# Antibody mutations against Rhizoctonia solani profilin

An arginine on a loop of profilin from Rhizoctonia solani gave this binding site its most distinctive feature: a long, positively charged side chain directly after an alanine and a proline. Neighboring strands added a methionine, a lysine and a second arginine. The binder was an antibody Fv with a heavy chain (HC) and a light chain (LC).

Target sequence: MSYSWPDWANRIKSDAALHHAAIIGKPASPGATGGVWGATEGFTVTPDEEKKIDKAFKEQSLAEGVVLGGTKYMGRTFLQDNLLHGVRTSAPRSEATLVWALKTCYLVTVFDVPTTAQSVIPAVNNLVPYLGG

Starting antibody: VH: QVQLVQSGAEVKKPGSSVKVSCKASGGSSDPYLIHWVRQAPGQGLEWMGEIYPDAGSADYNQRFKGRVTITADESTSTAYMELSSLRSEDTAVYYCARRDLEERGGIIDIWGQGTLVTVSS VL: DIVMTQTPLSLSVTPGQPASISCRSSQSLLDSKGNNQLHWYLQKPGQSPQLLIYEASNRFSGVPDRFSGSGSGTDFTLKISRVEAEDVGVYYCMQLFETPFTFGQGTKLEIK

The predicted pose of the binder on its target:
Amino acid sequence: MSYSWPDWANRIKSDAALHHAAIIGKPASPGATGGVWGATEGFTVTPDEEKKIDKAFKEQSLAEGVVLGGTKYMGRTFLQDNLLHGVRTSAPRSEATLVWALKTCYLVTVFDVPTTAQSVIPAVNNLVPYLGG
Amino acid sequence: QVQLVQSGAEVKKPGSSVKVSCKASGGSSDPYLIHWVRQAPGQGLEWMGEIYPDAGSADYNQRFKGRVTITADESTSTAYMELSSLRSEDTAVYYCARRDLEERGGIIDIWGQGTLVTVSS
Amino acid sequence: DIVMTQTPLSLSVTPGQPASISCRSSQSLLDSKGNNQLHWYLQKPGQSPQLLIYEASNRFSGVPDRFSGSGSGTDFTLKISRVEAEDVGVYYCMQLFETPFTFGQGTKLEIK
């Protein structure tokens, strides 16, 4: 693999026409964070935000939603238990997130119209095998 | 077409809790949010929080400092707002309101009839 | 929190005359899609609020064309070209730009 993790974040952003992308390691132990392996420019996911993502998947719960780069998204649904779909709580409310739980990492995407979840899912799934998923 | 019907008026003592229900009927298959807004007598409107009923995902006005809990029961199309540690200034009409979610976001266009909660000793 | 300031807080109008209500926000309500997340509601006496104008300038379904909204960013106006008796009530602006969502103080409209 010739790509760094930031290069993968940028490739995913380009291929799926995203606003933001990030790749976040899963924690090695309870209460830890895995850290951000790579993220597109201007997209900062904090340790507290990482913990909310991990909690949502481990509990299979959308009750608290997620926060990504300082923006809150209310959880809408899980797709196949490993893909979280969320909707932004502040304007523009058309902005959405899809977060994959892969074997060793979370893959975070943020997008808005004209880009849709229906276009993002296949574009990202084409890249998942290269990310260890 | 969609209507929001709220539970009846309540009289509560300071320090207790109240739970107001909001039932959606004539429903649409489109996803939606339920918002909670209150209005003290002779006062303006104050947003309390919102819930995505399908997921139970809620967001709150931090002004209430954890005193409000918003929940939903998808099987009955009913949302709930519970306000704890009641004070006299919590006397208000409590409204639920529906926001349709569309690809570009939606507007709040449907309101319940309101529920008067009176807090007195 | 975004502060919404309405002026005037009270308005007394002769039937058939115009009315104008101002709403100012403490920060821009214009989102990245070019939509102003500012909405106008009327609460008639004893009733729940009802939507009049959404996204600053769009009349909601069933709202008479004598109601119009304008403005962008931080300054918004609701106009009633010819006030009728049924227009009595309290008018609120509301921002849906970011949580906590907030309302103006309200403008009470009465008939002289």

All structures and effects came from computational predictions of the interface, not from measurements. Numbering is sequential along each chain, and residues without an HC or LC label belong to profilin.

## 1. HC S57A

HC Ser57, in CDR-H2, hydrogen-bonded to the backbones of Leu62 and Gly75 and lay against both residues and Met74. With alanine, predicted binding was about the same, and the starting design remained the running best. Alanine only grazed Gly75, suggesting that the serine's hydrogen bonds were dispensable.

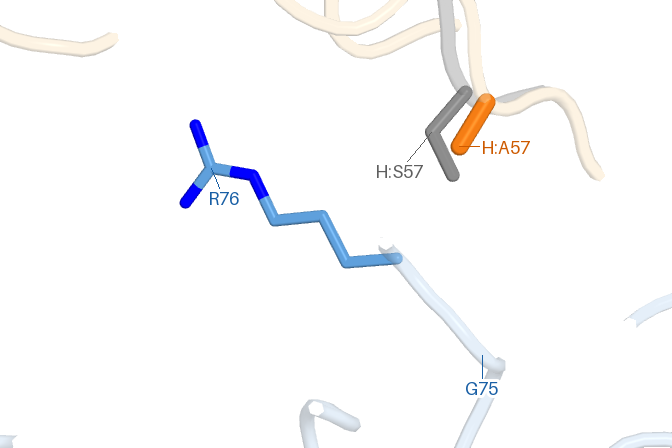
HC S57A near Gly75 and Arg76, with the old binder laid onto the new pose, the old side chain gray, the new one orange and target residues blue. Here and below, any dashes link polar atoms that lie close in one sampled model; the text counts only contacts that most of the models share.

## 2. HC D59P

HC Asp59, also in CDR-H2, rested against Lys72 in a salt bridge. The proline mutant was predicted to bind far more weakly and was dropped. It had no reliable placement on profilin. Proline removes the charge and constrains the backbone, and either could have been responsible.

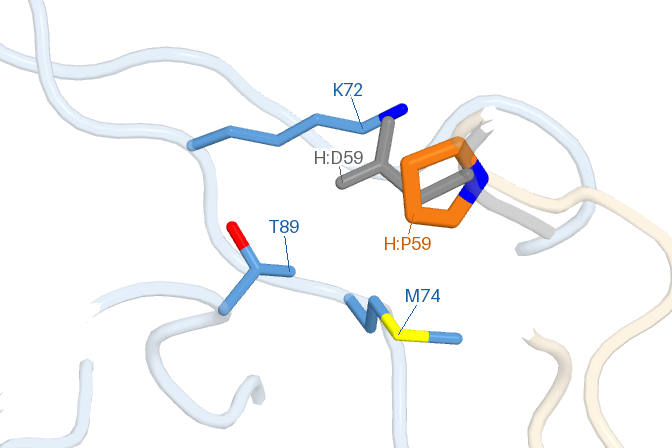
HC D59P laid onto the earlier design's pose, with Lys72, Met74 and Thr89.

## 3. HC R99Q

HC Arg99, in CDR-H3, touched the loop arginine, Arg93, bringing two positive charges together. Glutamine left predicted affinity essentially unchanged and was not kept. It hydrogen-bonded to Arg93, while HC Asp54 gained a salt bridge with Arg76, LC Lys33 a hydrogen bond to Ser94, and LC Phe101 contact with Arg93. These apparently favorable contacts did not explain the neutral result.

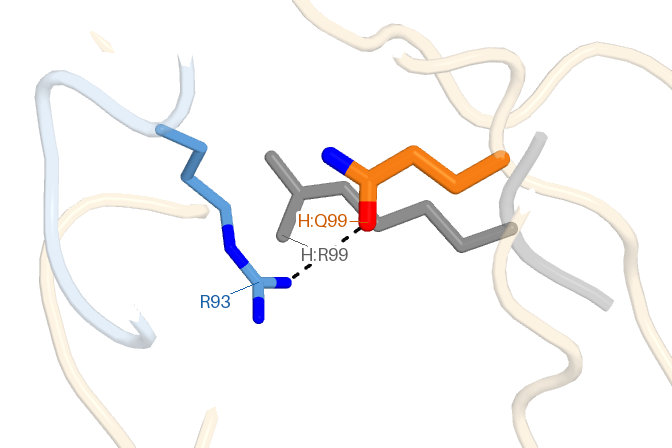
HC R99Q beside Arg93.

## 4. HC A55S

HC Ala55, in CDR-H2, sat against Arg76. Serine was predicted to boost binding, and this mutant became the running best. It retained that contact, reached Leu62 and hydrogen-bonded to the Gly75 backbone. The hydroxyl probably helped by supplying a polar partner with little extra bulk.

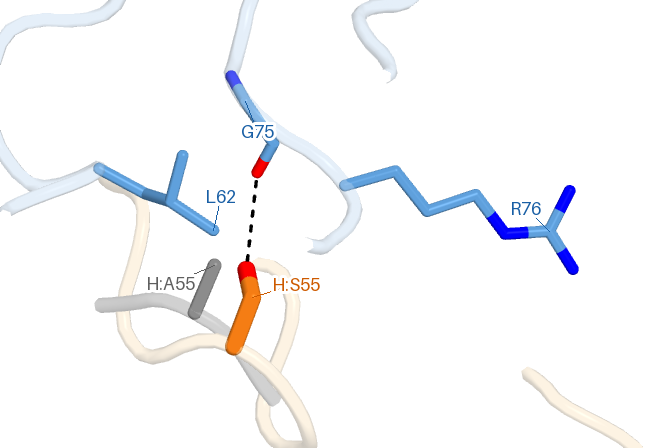
HC A55S with Leu62, Gly75 and Arg76.

## 5. HC S57P

HC Ser57 still bonded to the Leu62 and Gly75 backbones and touched Met74 and Gly75. Predicted binding was much weaker with proline, so serine stayed. No dependable binding arrangement emerged. Since alanine had been tolerated, proline's ring or backbone restriction was a likelier cause than the missing hydroxyl.

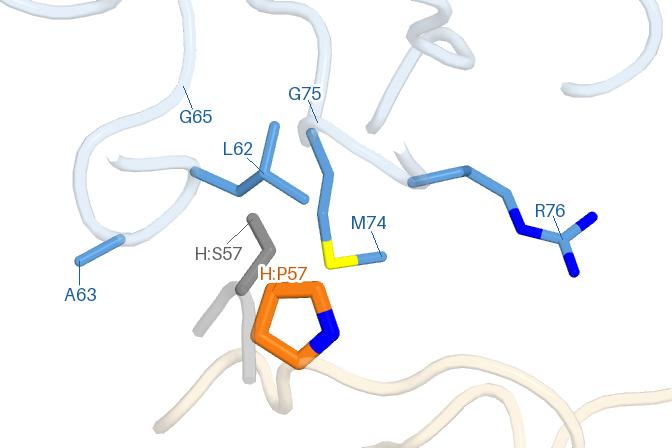
HC S57P among Leu62, Ala63, Gly65, Met74, Gly75 and Arg76.

## 6. HC R104F

HC Arg104, in CDR-H3, made only glancing contact with Ser94. The phenylalanine mutant was predicted to bind more tightly and took over as the running best. Its contact with Ser94 was equally faint, leaving the gain unexplained. Removing a positive charge near an arginine-bearing surface may have helped.

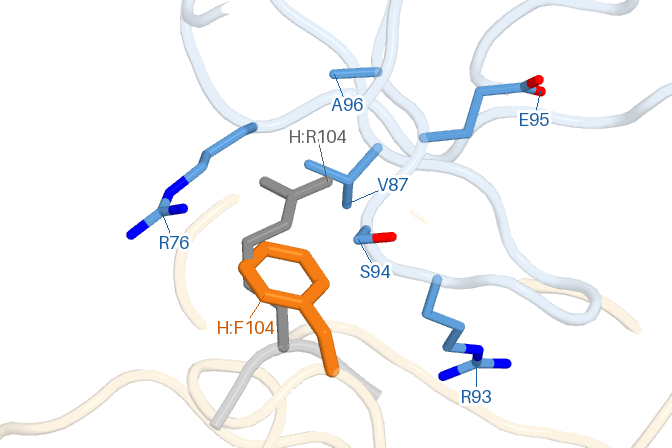
HC R104F with Arg76, Val87, Arg93, Ser94, Glu95 and Ala96.

## 7. LC D31M

LC Asp31, in CDR-L1, lay against Ala91. The predicted effect of methionine was negative, and aspartate was retained. Methionine contacted Pro92 and Arg93 instead, and HC Ser57 regained contact with Leu62. A short, acidic side chain may have suited this positively charged loop better than a long, nonpolar one.

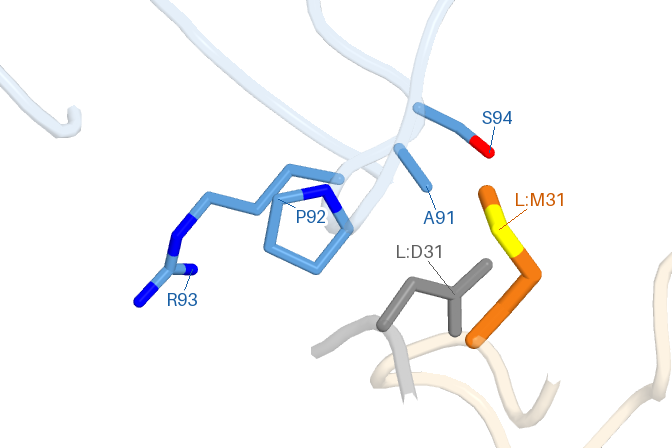
LC D31M beside Ala91, Pro92, Arg93 and Ser94.

## 8. LC F97L

LC Phe97, in CDR-L3, pressed against Ala91, and their backbones shared a hydrogen bond. Predicted affinity was lower with leucine, which was set aside. The backbone bond survived but the packing disappeared, suggesting that the broad aromatic ring covered Ala91 in a way leucine could not.

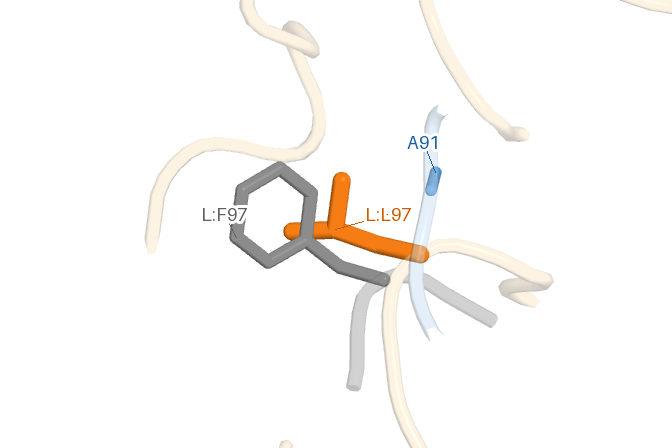
LC F97L next to Ala91.

## 9. HC E50D

HC Glu50, in CDR-H2, touched Met74 and formed a salt bridge with Arg93. Aspartate was predicted to diminish binding sharply and was rejected. The mutant could not be positioned with confidence. Aspartate keeps the charge but is one methylene shorter, so reach probably mattered.

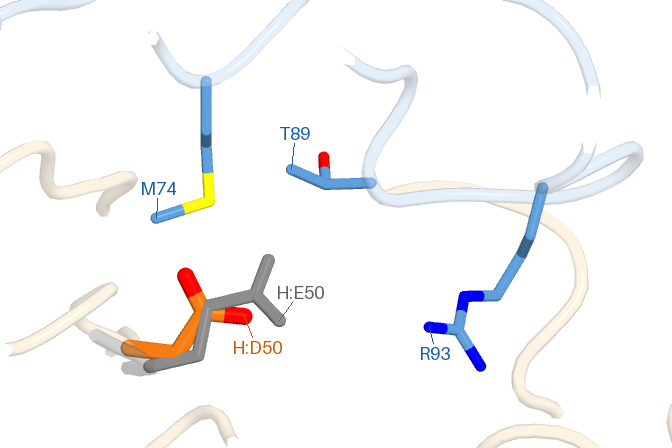
HC E50D with Met74, Thr89 and Arg93.

## 10. HC G56E

HC Gly56, in CDR-H2, just brushed Ala63. Glutamate made little difference to predicted binding, and the running best stood. It too scarcely met Ala63. Elsewhere, LC Lys33 gained contact with Asp112, while the HC Ala58 backbone lost a hydrogen bond to Lys72. The added side chain apparently had little to engage.

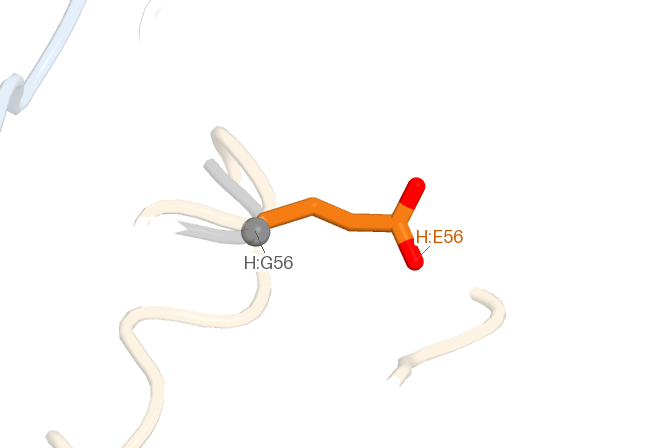
HC G56E, with no target residue close enough to be drawn.

## 11. HC S57N

In the running best, HC Ser57 bridged the Leu62 and Gly75 backbones and touched Met74. Predicted affinity was far lower with asparagine, which was discarded. The modelled complex was too uncertain to assign contacts. Asparagine can also form hydrogen bonds, so its greater size was the likelier problem.

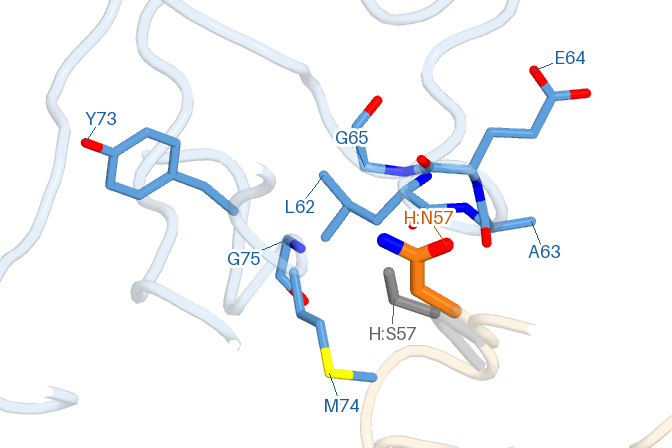
HC S57N laid onto the earlier design's pose, with target residues including Leu62, Ala63, Met74 and Gly75.

## 12. HC S57L

Leucine replaced the same HC Ser57, with its bonds to Leu62 and Gly75 and its Met74 contact. This mutant was predicted to bind much more weakly and was not carried forward. Again, no trustworthy placement emerged. Together, the substitutions suggested a tight space that admitted serine or alanine but excluded larger residues, whether polar or nonpolar.

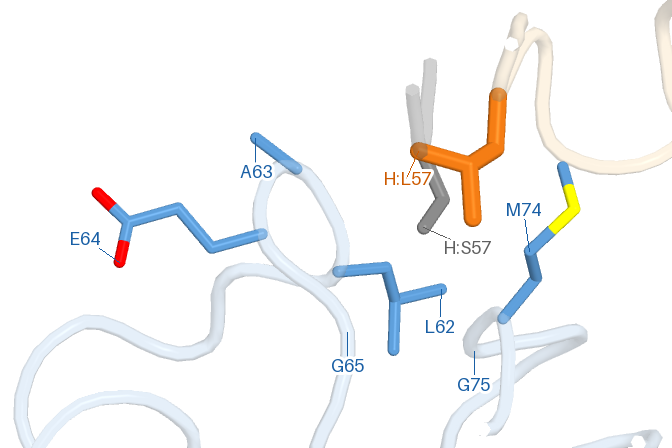
HC S57L among Leu62, Ala63, Glu64, Gly65, Met74 and Gly75.

## 13. HC S55W

HC Ser55 touched Leu62 and hydrogen-bonded to the Gly75 backbone. With tryptophan, predicted binding was weaker, so serine remained. The ring lay against Gly75 and Arg76 without that bond. HC Leu33 also lost its packing with Met74, HC Tyr52 its packing with Arg76, and HC Ser57 its bond to Leu62. The bulky side chain probably pushed its neighbors out of place.

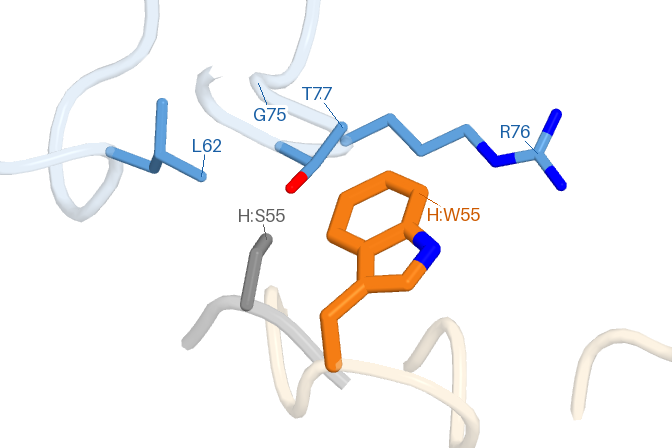
HC S55W with Leu62, Gly75, Arg76 and Thr77.

## 14. LC S32F

LC Ser32, in CDR-L1, hardly reached Pro92. The predicted effect of phenylalanine was neutral, and the mutation was not adopted. The ring merely skimmed His19 and Asp112, while HC Ser57 picked up contact with Leu62. This position seemed too peripheral for extra bulk to matter.

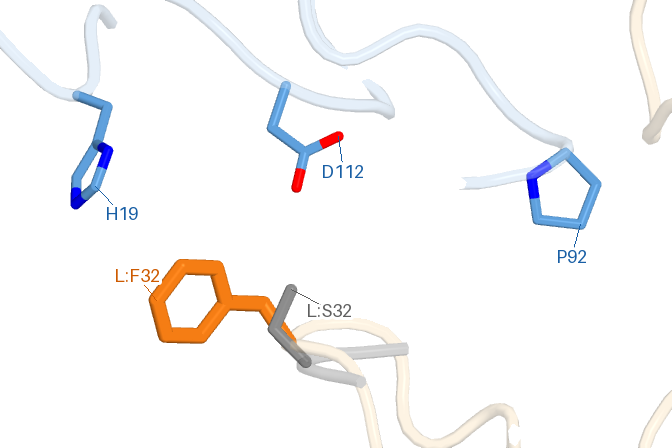
LC S32F with His19, Pro92 and Asp112.

## 15. LC Q37Y

LC Gln37, in CDR-L1, rested on Ala91. Predicted affinity was higher with tyrosine, making this mutant the running best. Tyrosine contacted both Ala91 and Arg93. HC Glu50 gained contact with Thr89 and HC Ser57 with Leu62, although LC Asp31 lost Ala91. Aromatic rings often pack well against arginine, which may have seated the loop more snugly.

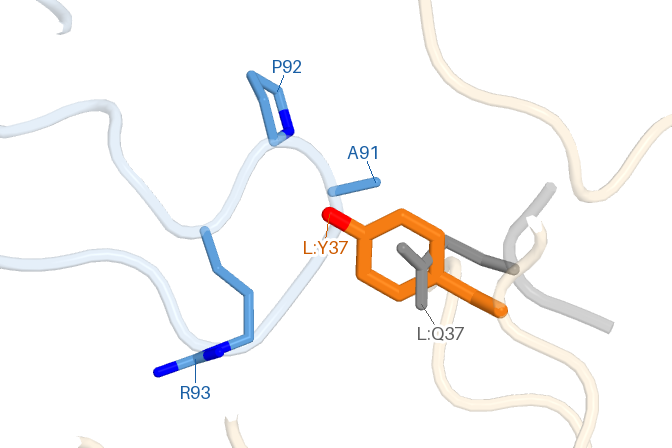
LC Q37Y beside Ala91, Pro92 and Arg93.

## 16. HC E50D

HC Glu50 now lay against Met74 and Thr89 and hydrogen-bonded to Thr89. In this background, aspartate was again predicted to bind far more weakly, and glutamate stayed. Aspartate held no consistent contact, and the antibody shifted on profilin. HC Leu33 lost contact with Thr89, HC Arg99 its bond to the Thr89 backbone, and LC Tyr37 its contact with Arg93. Glutamate's length appeared important whether its polar partner was Arg93 or Thr89.

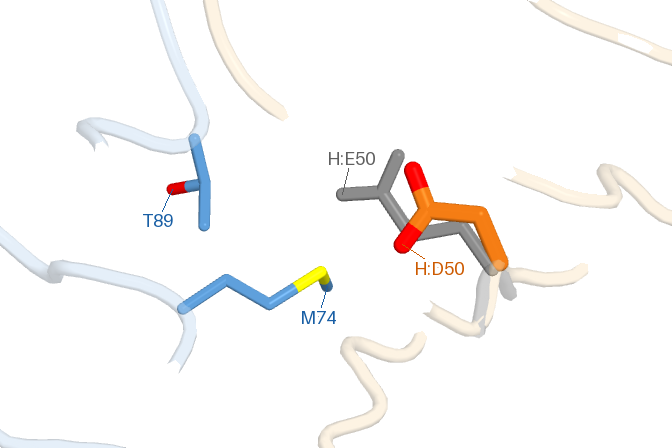
HC E50D with Met74 and Thr89.

## What this target wants from a binder

The overall best design combined HC A55S, HC R104F and LC Q37Y, and it was predicted to bind far more tightly than the starting antibody.

Final antibody: VH: QVQLVQSGAEVKKPGSSVKVSCKASGGSSDPYLIHWVRQAPGQGLEWMGEIYPDSGSADYNQRFKGRVTITADESTSTAYMELSSLRSEDTAVYYCARRDLEEFGGIIDIWGQGTLVTVSS VL: DIVMTQTPLSLSVTPGQPASISCRSSQSLLDSKGNNYLHWYLQKPGQSPQLLIYEASNRFSGVPDRFSGSGSGTDFTLKISRVEAEDVGVYYCMQLFETPFTFGQGTKLEIK

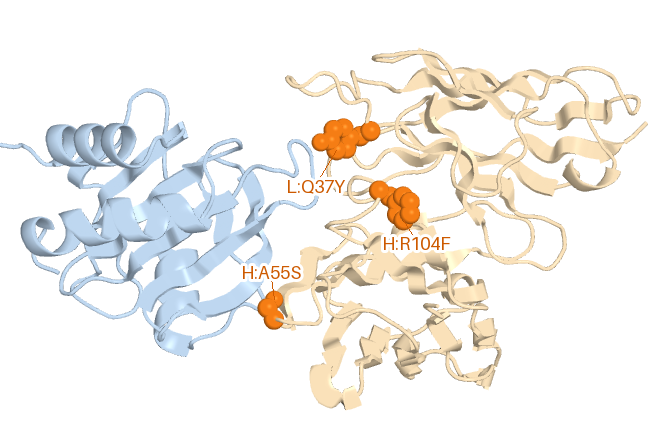
The whole final complex, with profilin pale blue, the antibody pale orange and the side chains that differ from the start as orange spheres.

CDR-H2 carried much of the modelled interface. The predictions favored a long glutamate at HC 50 to reach Met74 and Thr89, aspartate at HC 59 opposite Lys72, a small hydrogen-bonding serine at HC 55, and serine or alanine at HC 57. HC Tyr52 engaged Arg76 and Val87, but was never varied.

Around the Arg93 loop, they favored aromatic side chains: tyrosine at LC 37, phenylalanine at LC 97 and, for less clear reasons, phenylalanine at HC 104. They argued against shortening HC Glu50, adding bulk at HC 55 or HC 57, placing proline at HC 57 or HC 59, and exchanging LC Asp31 for methionine or LC Phe97 for leucine.